Nanobody substitutions against a Polyangiaceae tetratricopeptide repeat protein

The target is a tetratricopeptide repeat protein from the bacterial family Polyangiaceae.

Target sequence: MRRIGALVAWSFCLFALGCGSYLGSAQRAYQEGRYLEAAENLGDHEAEVPRLPPAKQANYGLYRGLSLMRLGDHDAASQWLDFAANVEQKRPGSLLPAQRRELEDARDKLAKTVETESATGPLALPTRPVSDEQP

Starting nanobody: QVQLVESGGGLVRPGGSLRLSCAASGSTVSDYSTGWYRQAPGKQRELVARILSFGYIDYADSVKGRFTISRDNAKNAVYLQMNSLKPEDTAVYYCNAYDLNRLNASYWGQGTQVTVSS

Co-folded model of the target and the binder:
């Protein structure tokens, strides 16, 4: 039985980088394609978000937004990705450069999609046929 | 399921102010992401302002510094204070509530007209 692994896990938890643990677990779930698990895990901790440091807030918004986008909930995804973007804008460096690019790309895609869906909302007047553009 | 009713729209001159109200029933507004969208004739509906359930507020760039969103949990209502109104603010304003913990759970009011004109 190796005691070194337990000590490393303890140190990792004490630094709170992986011991926020729901953030690390959600990021891993997203990367492994378990989008509903990621979104629900993050959702269970929503009340904690205002007390997180900026880097954790931005990561929270990024992975919750990305997971919701993969689940097809574009309005909710847009709201969380916008949150992550605003945190990064106020505290640059809260996201890694690759994460920033992924955030910007996702937000651009969603802005077009959300505007189309809002224009055809439940009270919207009849509109022109939607484009035949397919994913 | 939440029901939303907007009020407070009207005709106002440039530079004037209006306060929009969104009364919610059937659910507690603080459990939702709530906000205001607007749609001018021939244009797409756009976000104006929103409050996430935990209190984070987001504004469209075009209204920052002029509009203020607020939430009154005791009255179960959301407000939009609109100052320094411009003709380009003319639109139908819609209250929205979104349950961020349920997929595709969006609810809309019927809208209230705001007209900014000389």
């Amino acid at each position: 039985m190796r005691r070194i692994g337990a000590l490393v896990a303890w140190s990792f938890c004490l630094f709170a980088l992986g011991c926020g643990s729901y953030l690390g677990s959600a990021q891993r779930a997203y990367q492994e394609g378990r989008y509903l698990e990621a979104a629900e895990n993050l959702g269970d901790h929503e009340a904690e978000v205002p007390r997180l440091p900026p880097a954790k807030q931005a990561n929270y918004g990024l992975y919750r937004g990305l997971s919701l986008m993969r689940l097809g909930d574009h309005d909710a995804a847009s709201q969380w990705l916008d949150f992550a973007a605003n945190v990064e804008q106020k505290r640059p460096g809260s996201l890694l450069p690759a994460q920033r690019r992924e955030l910007e790309d996702a937000r651009d895609k969603l802005a077009k999609t959300v505007e189309t869906e809002s224009a055809t909302g439940p009270l919207a007047l009849p509109t022109r046929p939607v484009s035949d553009e397919q994913p | 399921q939440v029901q939303l009713v907007e009020s407070g729209g009207g005709l106002v001159r440039p530079g004037g102010s209006l306060r929009l109200s969104c009364a919610a029933s059937g659910s507690t507004v603080s459990d939702y992401s709530t906000g205001w969208y607007r749609q001018a004739p021939g244009k797409q509906r756009e976000l104006v302002a929103r409050i996430l359930s935990f209190g984070y507020i987001d504004y469209a760039d075009s209204v920052k510094g002029r509009f203020t969103i607020s939430r009154d949990n005791a009255k179960n209502a959301v407000y939009l204070q609109m100052n320094s109104l411009k003709p380009e603010d003319t639109a139908v304003y819609y209250c929205n509530a979104y349950d961020l913990n349920r997929l595709n759970a969006s609810y809309w009011g019927q809208g209230t007209q705001v007209t900014v004109s000389s």

The site is mostly helical. It includes target residues E46, V49, P50, R64 and L71, a loop at G72 and D73, and a helix running from D75 through N86. Numbering is sequential along each chain and follows no antibody scheme. All structures here are computed, and each effect on binding is judged from a prediction model's rating of the interface, not from measurement.

The first variant changes the binder's Y to D at position 56, in CDR2, where the tyrosine rests against target F83 and hydrogen-bonds to target N86. It is predicted to bind far worse than the starting design and is dropped. The variant cannot be placed reliably on the target, so its contacts are unknown, but a small charged group is probably a poor substitute for a ring beside F83.

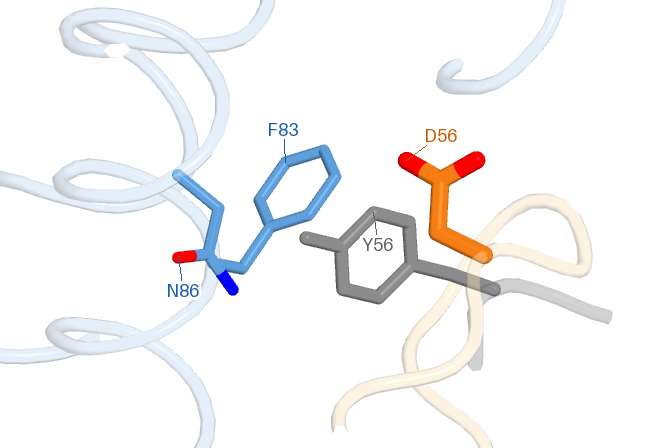
Y to D at position 56 is laid onto the earlier design's pose, with the old side chain gray, the new one orange, and target F83 and N86 blue. The close-ups each come from a single predicted structure, whose polar contacts are dashed; only those that persist from model to model count as bonds in the text.

Also in CDR2, L to M at position 52 replaces a leucine that lies against target W80 and F83. This substitution is predicted to boost binding, and it becomes part of the best design so far. The binder shifts, and the methionine touches W80 but not F83. Its flexible, unbranched chain may let the loop settle more comfortably, though the contacts alone do not explain the gain.

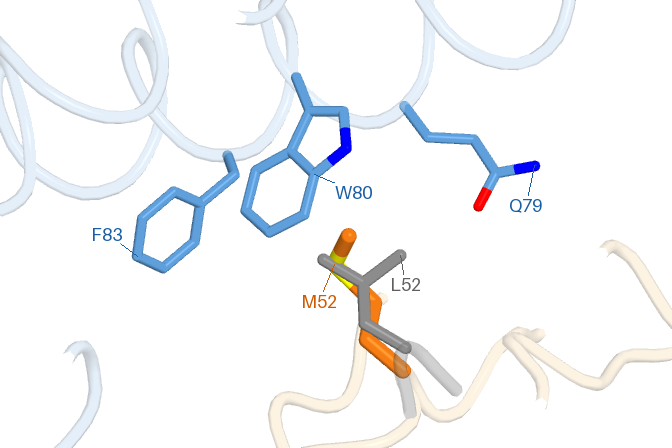
L to M at position 52 is shown with target Q79, W80 and F83.

With M52 in place, Y to D at position 56 is tried again. Here the tyrosine contacts target F83 and N86 and hydrogen-bonds to the latter. The variant underperforms the best design so far in silico. The aspartate still reaches F83 but loses N86, and binder Y98 no longer rests against target D73. The short side chain probably cannot cover the helix surface that the ring spans.

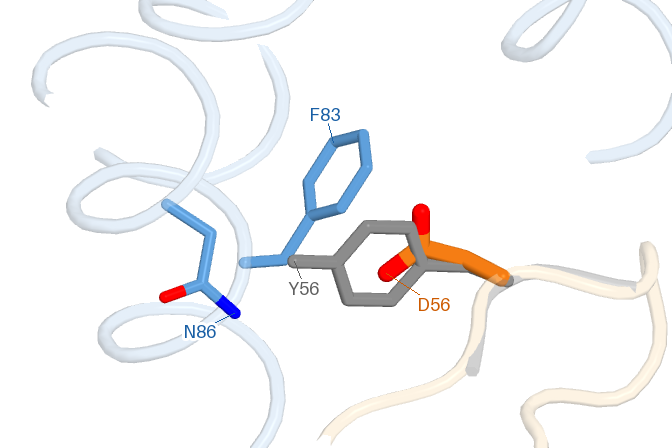
Y to D at position 56 is shown with target F83 and N86.

The next substitution is D to P at position 58, where the CDR2 aspartate hydrogen-bonds to target N86 and sits near the like charge of target D82. It is predicted to be harmful. Proline makes no stable contact, and as the binder moves, its R50 loses a salt bridge to target D82 and its Y56 loses the hydrogen bond to N86. Proline's constrained backbone may disturb its neighbours enough to outweigh any relief from charge repulsion.

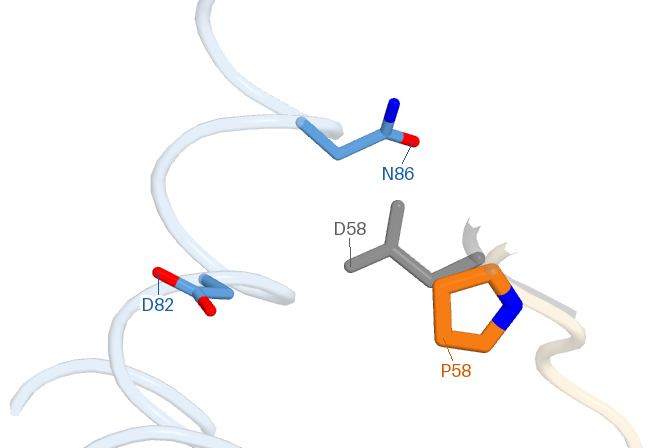
D to P at position 58 appears beside target D82 and N86.

In CDR3, Y to K at position 98 replaces a tyrosine that hydrogen-bonds to target D73 and lies against D73, D75 and A76. The variant is predicted to bind better, so K98 is carried forward with M52. The lysine forms a salt bridge with D73 and keeps the A76 contact, while a shift takes binder F54 off target E46. A positive charge likely suits this acidic patch better than a neutral ring does.

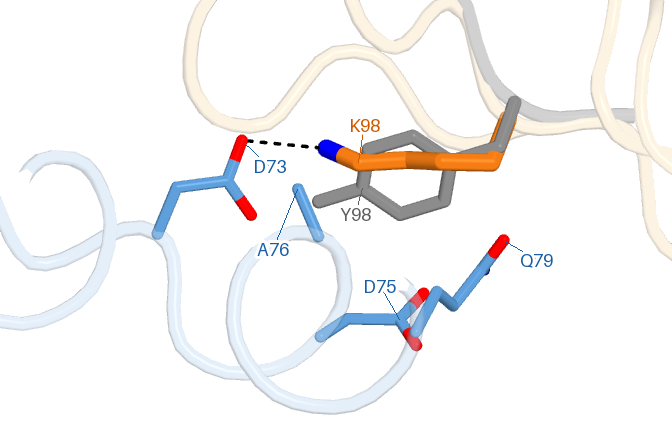
Y to K at position 98 is shown with target D73, D75, A76 and Q79.

L to N at position 100 alters a CDR3 residue whose side chain sits against target A76 and W80 and whose backbone hydrogen-bonds to target R64. The change is predicted to diminish binding. The asparagine keeps the backbone bond and W80 but loses A76. In the shifted complex, binder M52 reaches target F83, but binder N101 loses its hydrogen bond to R64. A polar amide is probably a poor match for this nonpolar surface.

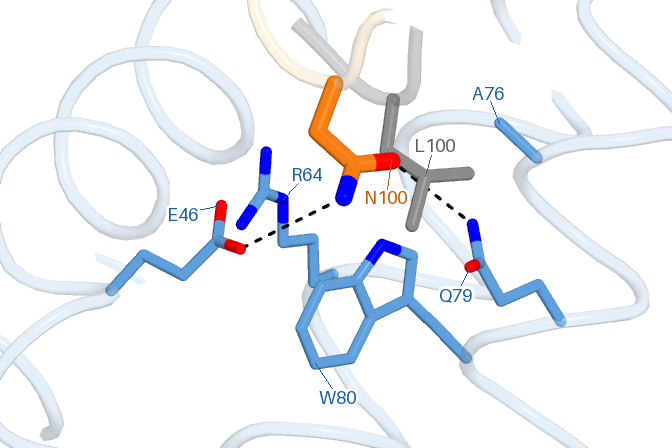
L to N at position 100 is drawn among target E46, R64, A76, Q79 and W80.

Further along CDR3 comes N to H at position 104, where the asparagine touches target D73 and hydrogen-bonds to it through the backbone. Predicted binding is about the same, and N104 stays. Histidine keeps both interactions, and binder F54 regains target E46 as the binder moves. A bond made by the backbone plausibly depends little on the side chain.

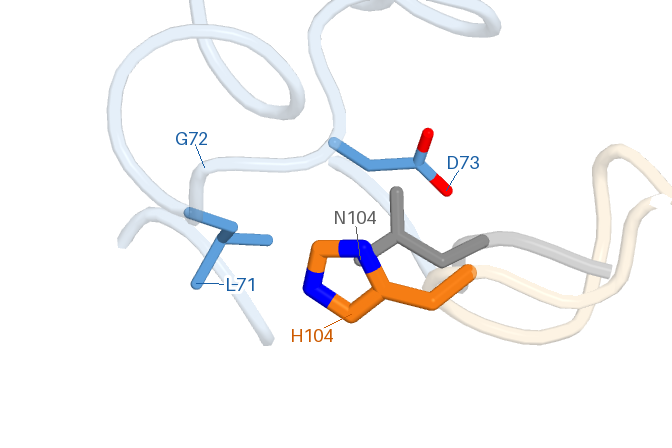
N to H at position 104 is shown near target L71, G72 and D73.

Next door, L to R at position 103 replaces a leucine resting on target L71. The substitution is predicted to be harmless but brings no gain, so it is not kept. The arginine lies against target G72 and D73 instead, binder N104 loses its hold on D73, and binder framework residue R45 meets target L125. The gains and losses may roughly cancel.

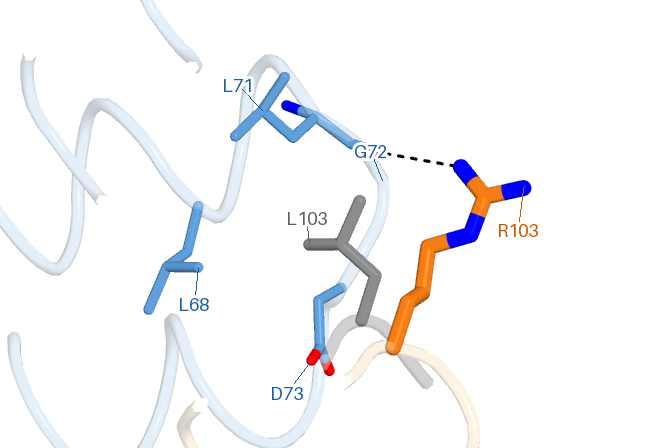
L to R at position 103 appears with target L68, L71, G72 and D73.

In CDR1, S to R at position 33 replaces a serine that hydrogen-bonds to target Q79. This variant is predicted to bind far worse than the best design so far. Yet the arginine keeps that bond, presses against Q79 and adds a salt bridge to target D75. The binder also shifts, so that its Y37 hydrogen-bonds to D75, its M52 touches target F83 and its F54 touches target E46. These added contacts do not explain the result, although a bulky residue may strain the fit here.

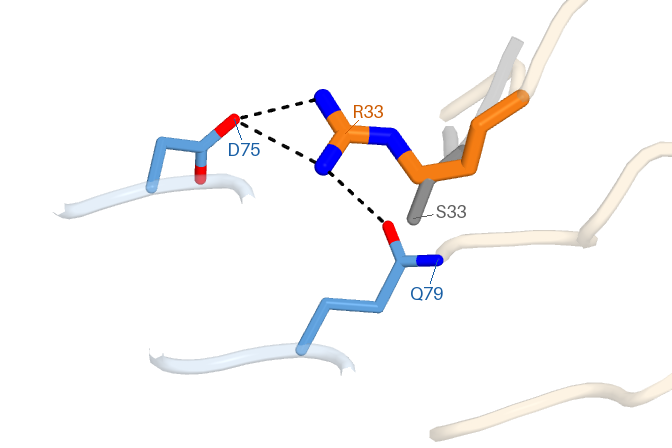
S to R at position 33 is shown with target D75 and Q79.

R to Q at position 102 changes a CDR3 residue that only grazes target D73. The effect is predicted to be neutral, and R102 is retained. Although the binder moves, the glutamine is just as marginal a contact, which suggests that this side chain contributes little to the interface.

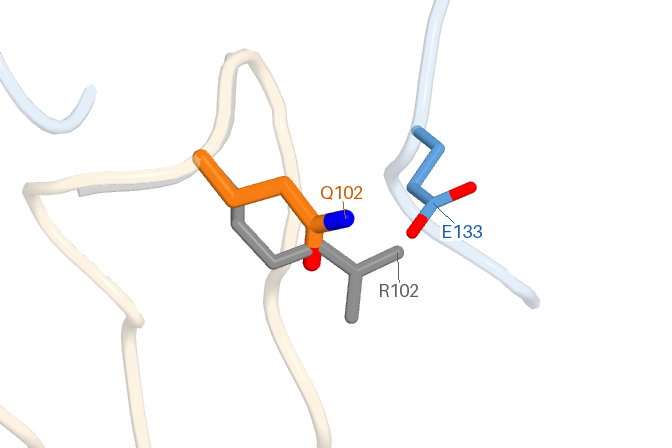
R to Q at position 102 is drawn with target E133.

F to Y at position 54 adds a hydroxyl to a CDR2 ring nestled among target V49, P50, W80 and F83. In silico, the variant underperforms by a wide margin. The binder repositions, and the tyrosine touches target E46, P50 and W80, giving up V49 and F83. This largely nonpolar pocket probably accommodates the extra polar group poorly.

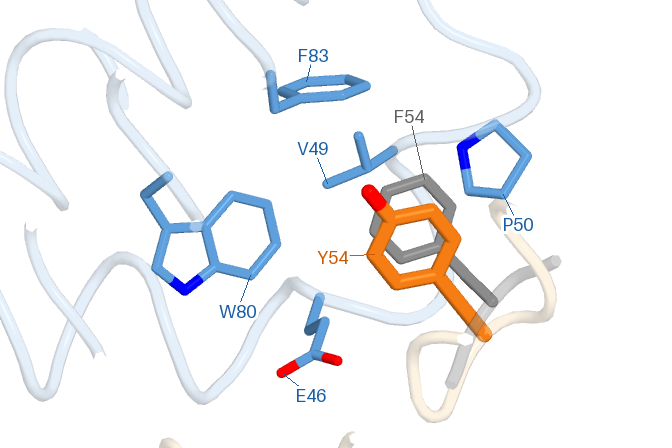
F to Y at position 54 is shown among target E46, V49, P50, W80 and F83.

Another variant makes the substitution Y to I at position 56, removing the ring that contacts target F83 and N86 along with its hydrogen bond to N86. Binding is predicted to be worse. The binder shifts, and the isoleucine touches only F83. Like aspartate, it fails to reach N86, so hydrophobic character alone seems insufficient.

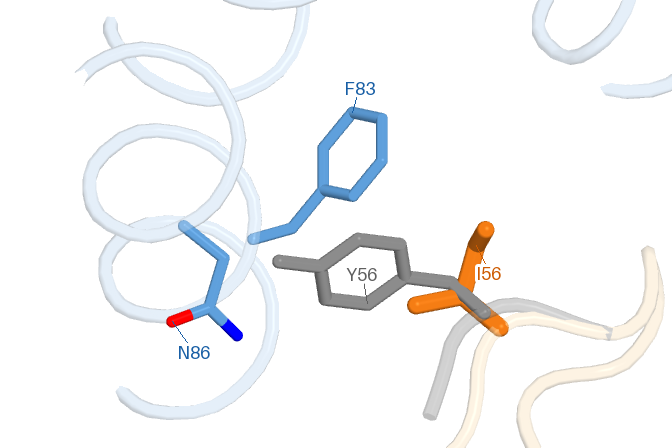
Y to I at position 56 appears beside target F83 and N86.

S to T at position 33 adds a methyl group to the serine that hydrogen-bonds to target Q79. It is predicted to diminish binding. Threonine keeps the bond and leans on Q79, and a shift brings binder F54 against target E46. The contacts offer no clear cause, but since both larger residues fare worse, space at this position may be limited.

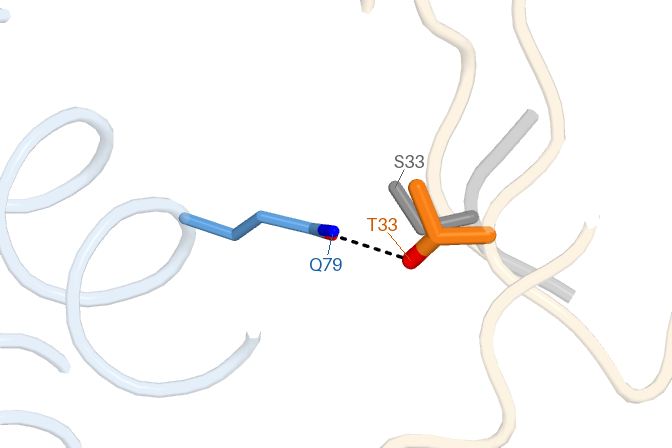
S to T at position 33 is shown with target Q79.

One variant combines Y to F at position 56 with D to N at position 58. In the best design so far, Y56 contacts target F83 and N86 and hydrogen-bonds to N86, while D58 sits near the negative charge of target D82. The pair outperforms that design in silico, and both substitutions join M52 and K98. After a shift, F56 lies across D82, F83 and N86, and N58 hydrogen-bonds to D82. Trading a repulsion for a hydrogen bond while keeping a ring is a plausible explanation, but neither substitution is tested alone, so the credit cannot be divided.

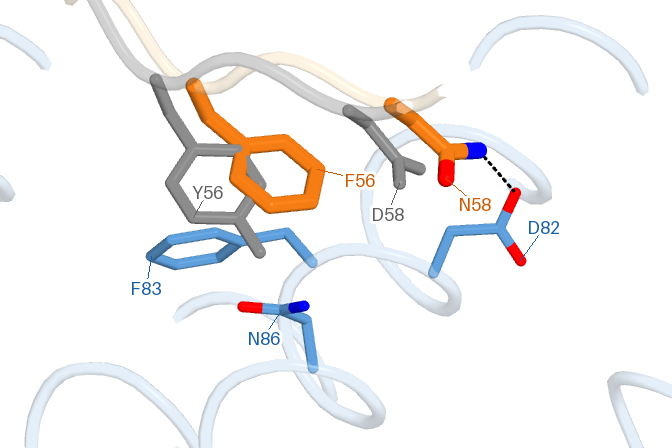
Y to F at position 56 and D to N at position 58 are shown with target D82, F83 and N86.

N to K at position 58 then replaces the asparagine that hydrogen-bonds to target D82. Predicted binding is essentially unchanged, and N58 remains. The lysine lies against D82 and forms a salt bridge with it, but also comes near the positive charge of target R107. That repulsion may offset the new attraction.

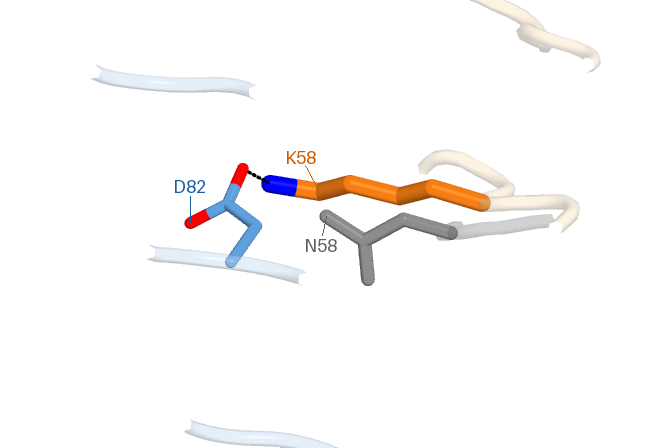
N to K at position 58 is drawn beside target D82.

L to V at position 100 shortens the side chain that contacts target A76 and W80, on the residue whose backbone bonds to target R64. The substitution is predicted to be harmful. Valine retains the backbone bond but loses both nonpolar contacts. As the binder moves, its F54 gains target E46 and its N101 loses the hydrogen bond to R64. Taken with the asparagine variant, this suggests that the position needs both leucine's reach and its nonpolar character.

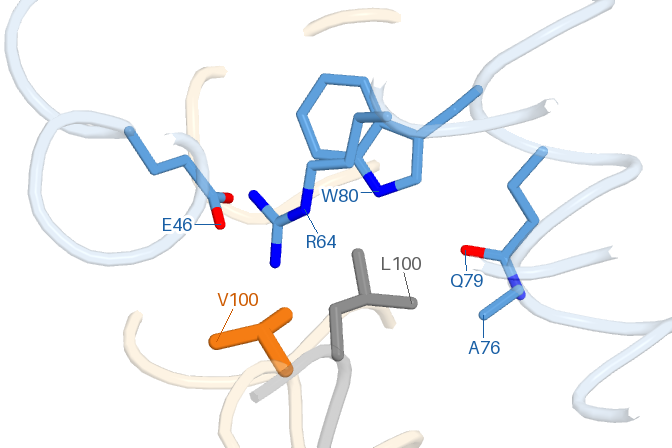
L to V at position 100 appears among target E46, R64, A76, Q79 and W80.

F to Y at position 54 is repeated with F56 and N58 present, the phenylalanine still touching target V49, P50, W80 and F83. The variant is predicted to bind worse, so F54 stays. This time the tyrosine keeps P50, W80 and F83 and loses only V49. That loss is common to both tyrosine variants, which suggests that the hydroxyl keeps the ring from seating fully.

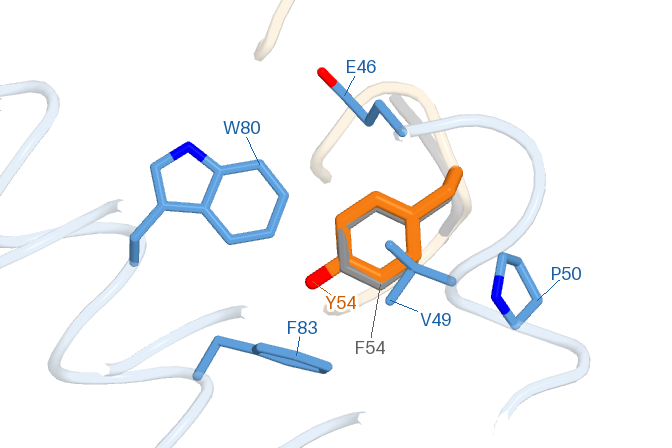
F to Y at position 54 is drawn with target E46, V49, P50, W80 and F83.

The best design overall carries L to M at position 52, Y to F at position 56, D to N at position 58 and Y to K at position 98. It is predicted to bind far better than the starting design, and its interface is modelled with confidence.

Final nanobody: QVQLVESGGGLVRPGGSLRLSCAASGSTVSDYSTGWYRQAPGKQRELVARIMSFGFINYADSVKGRFTISRDNAKNAVYLQMNSLKPEDTAVYYCNAKDLNRLNASYWGQGTQVTVSS

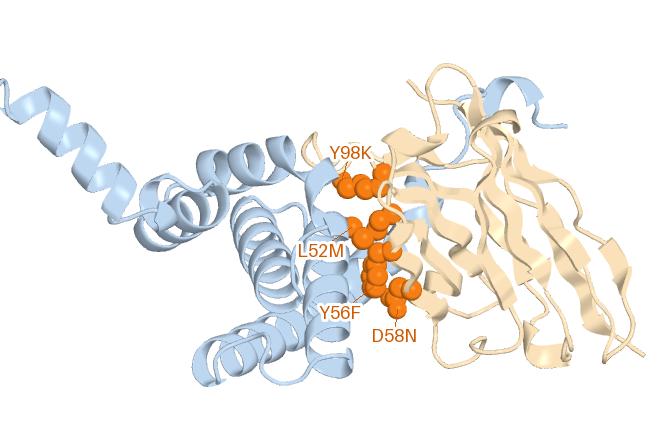
The whole final complex is shown with the target pale blue, the binder pale orange, and the side chains that differ from the start as orange spheres.

The predictions favor a binder that covers the nonpolar surface around target W80 and F83. On the binder, that means methionine at 52, phenylalanine at 54, an aromatic ring at 56 that also reaches target N86, and leucine at 100 spanning target A76 and W80. Around this core, they favor lysine at 98 opposite target D73 and a small serine at 33 opposite target Q79. With F56 present, asparagine and lysine at 58 serve about equally opposite target D82. Binder S53 and N101 hydrogen-bond to target E46 and R64 respectively, and binder R50 rests on target Q79, though none of these three is varied.

Binder positions 102, 103 and 104 each tolerate the one substitution tried, without predicted benefit. The predictions argue against tyrosine at 54, aspartate or isoleucine at 56, proline at 58, a shorter or polar residue at 100, and a larger residue at 33, even one that adds contacts.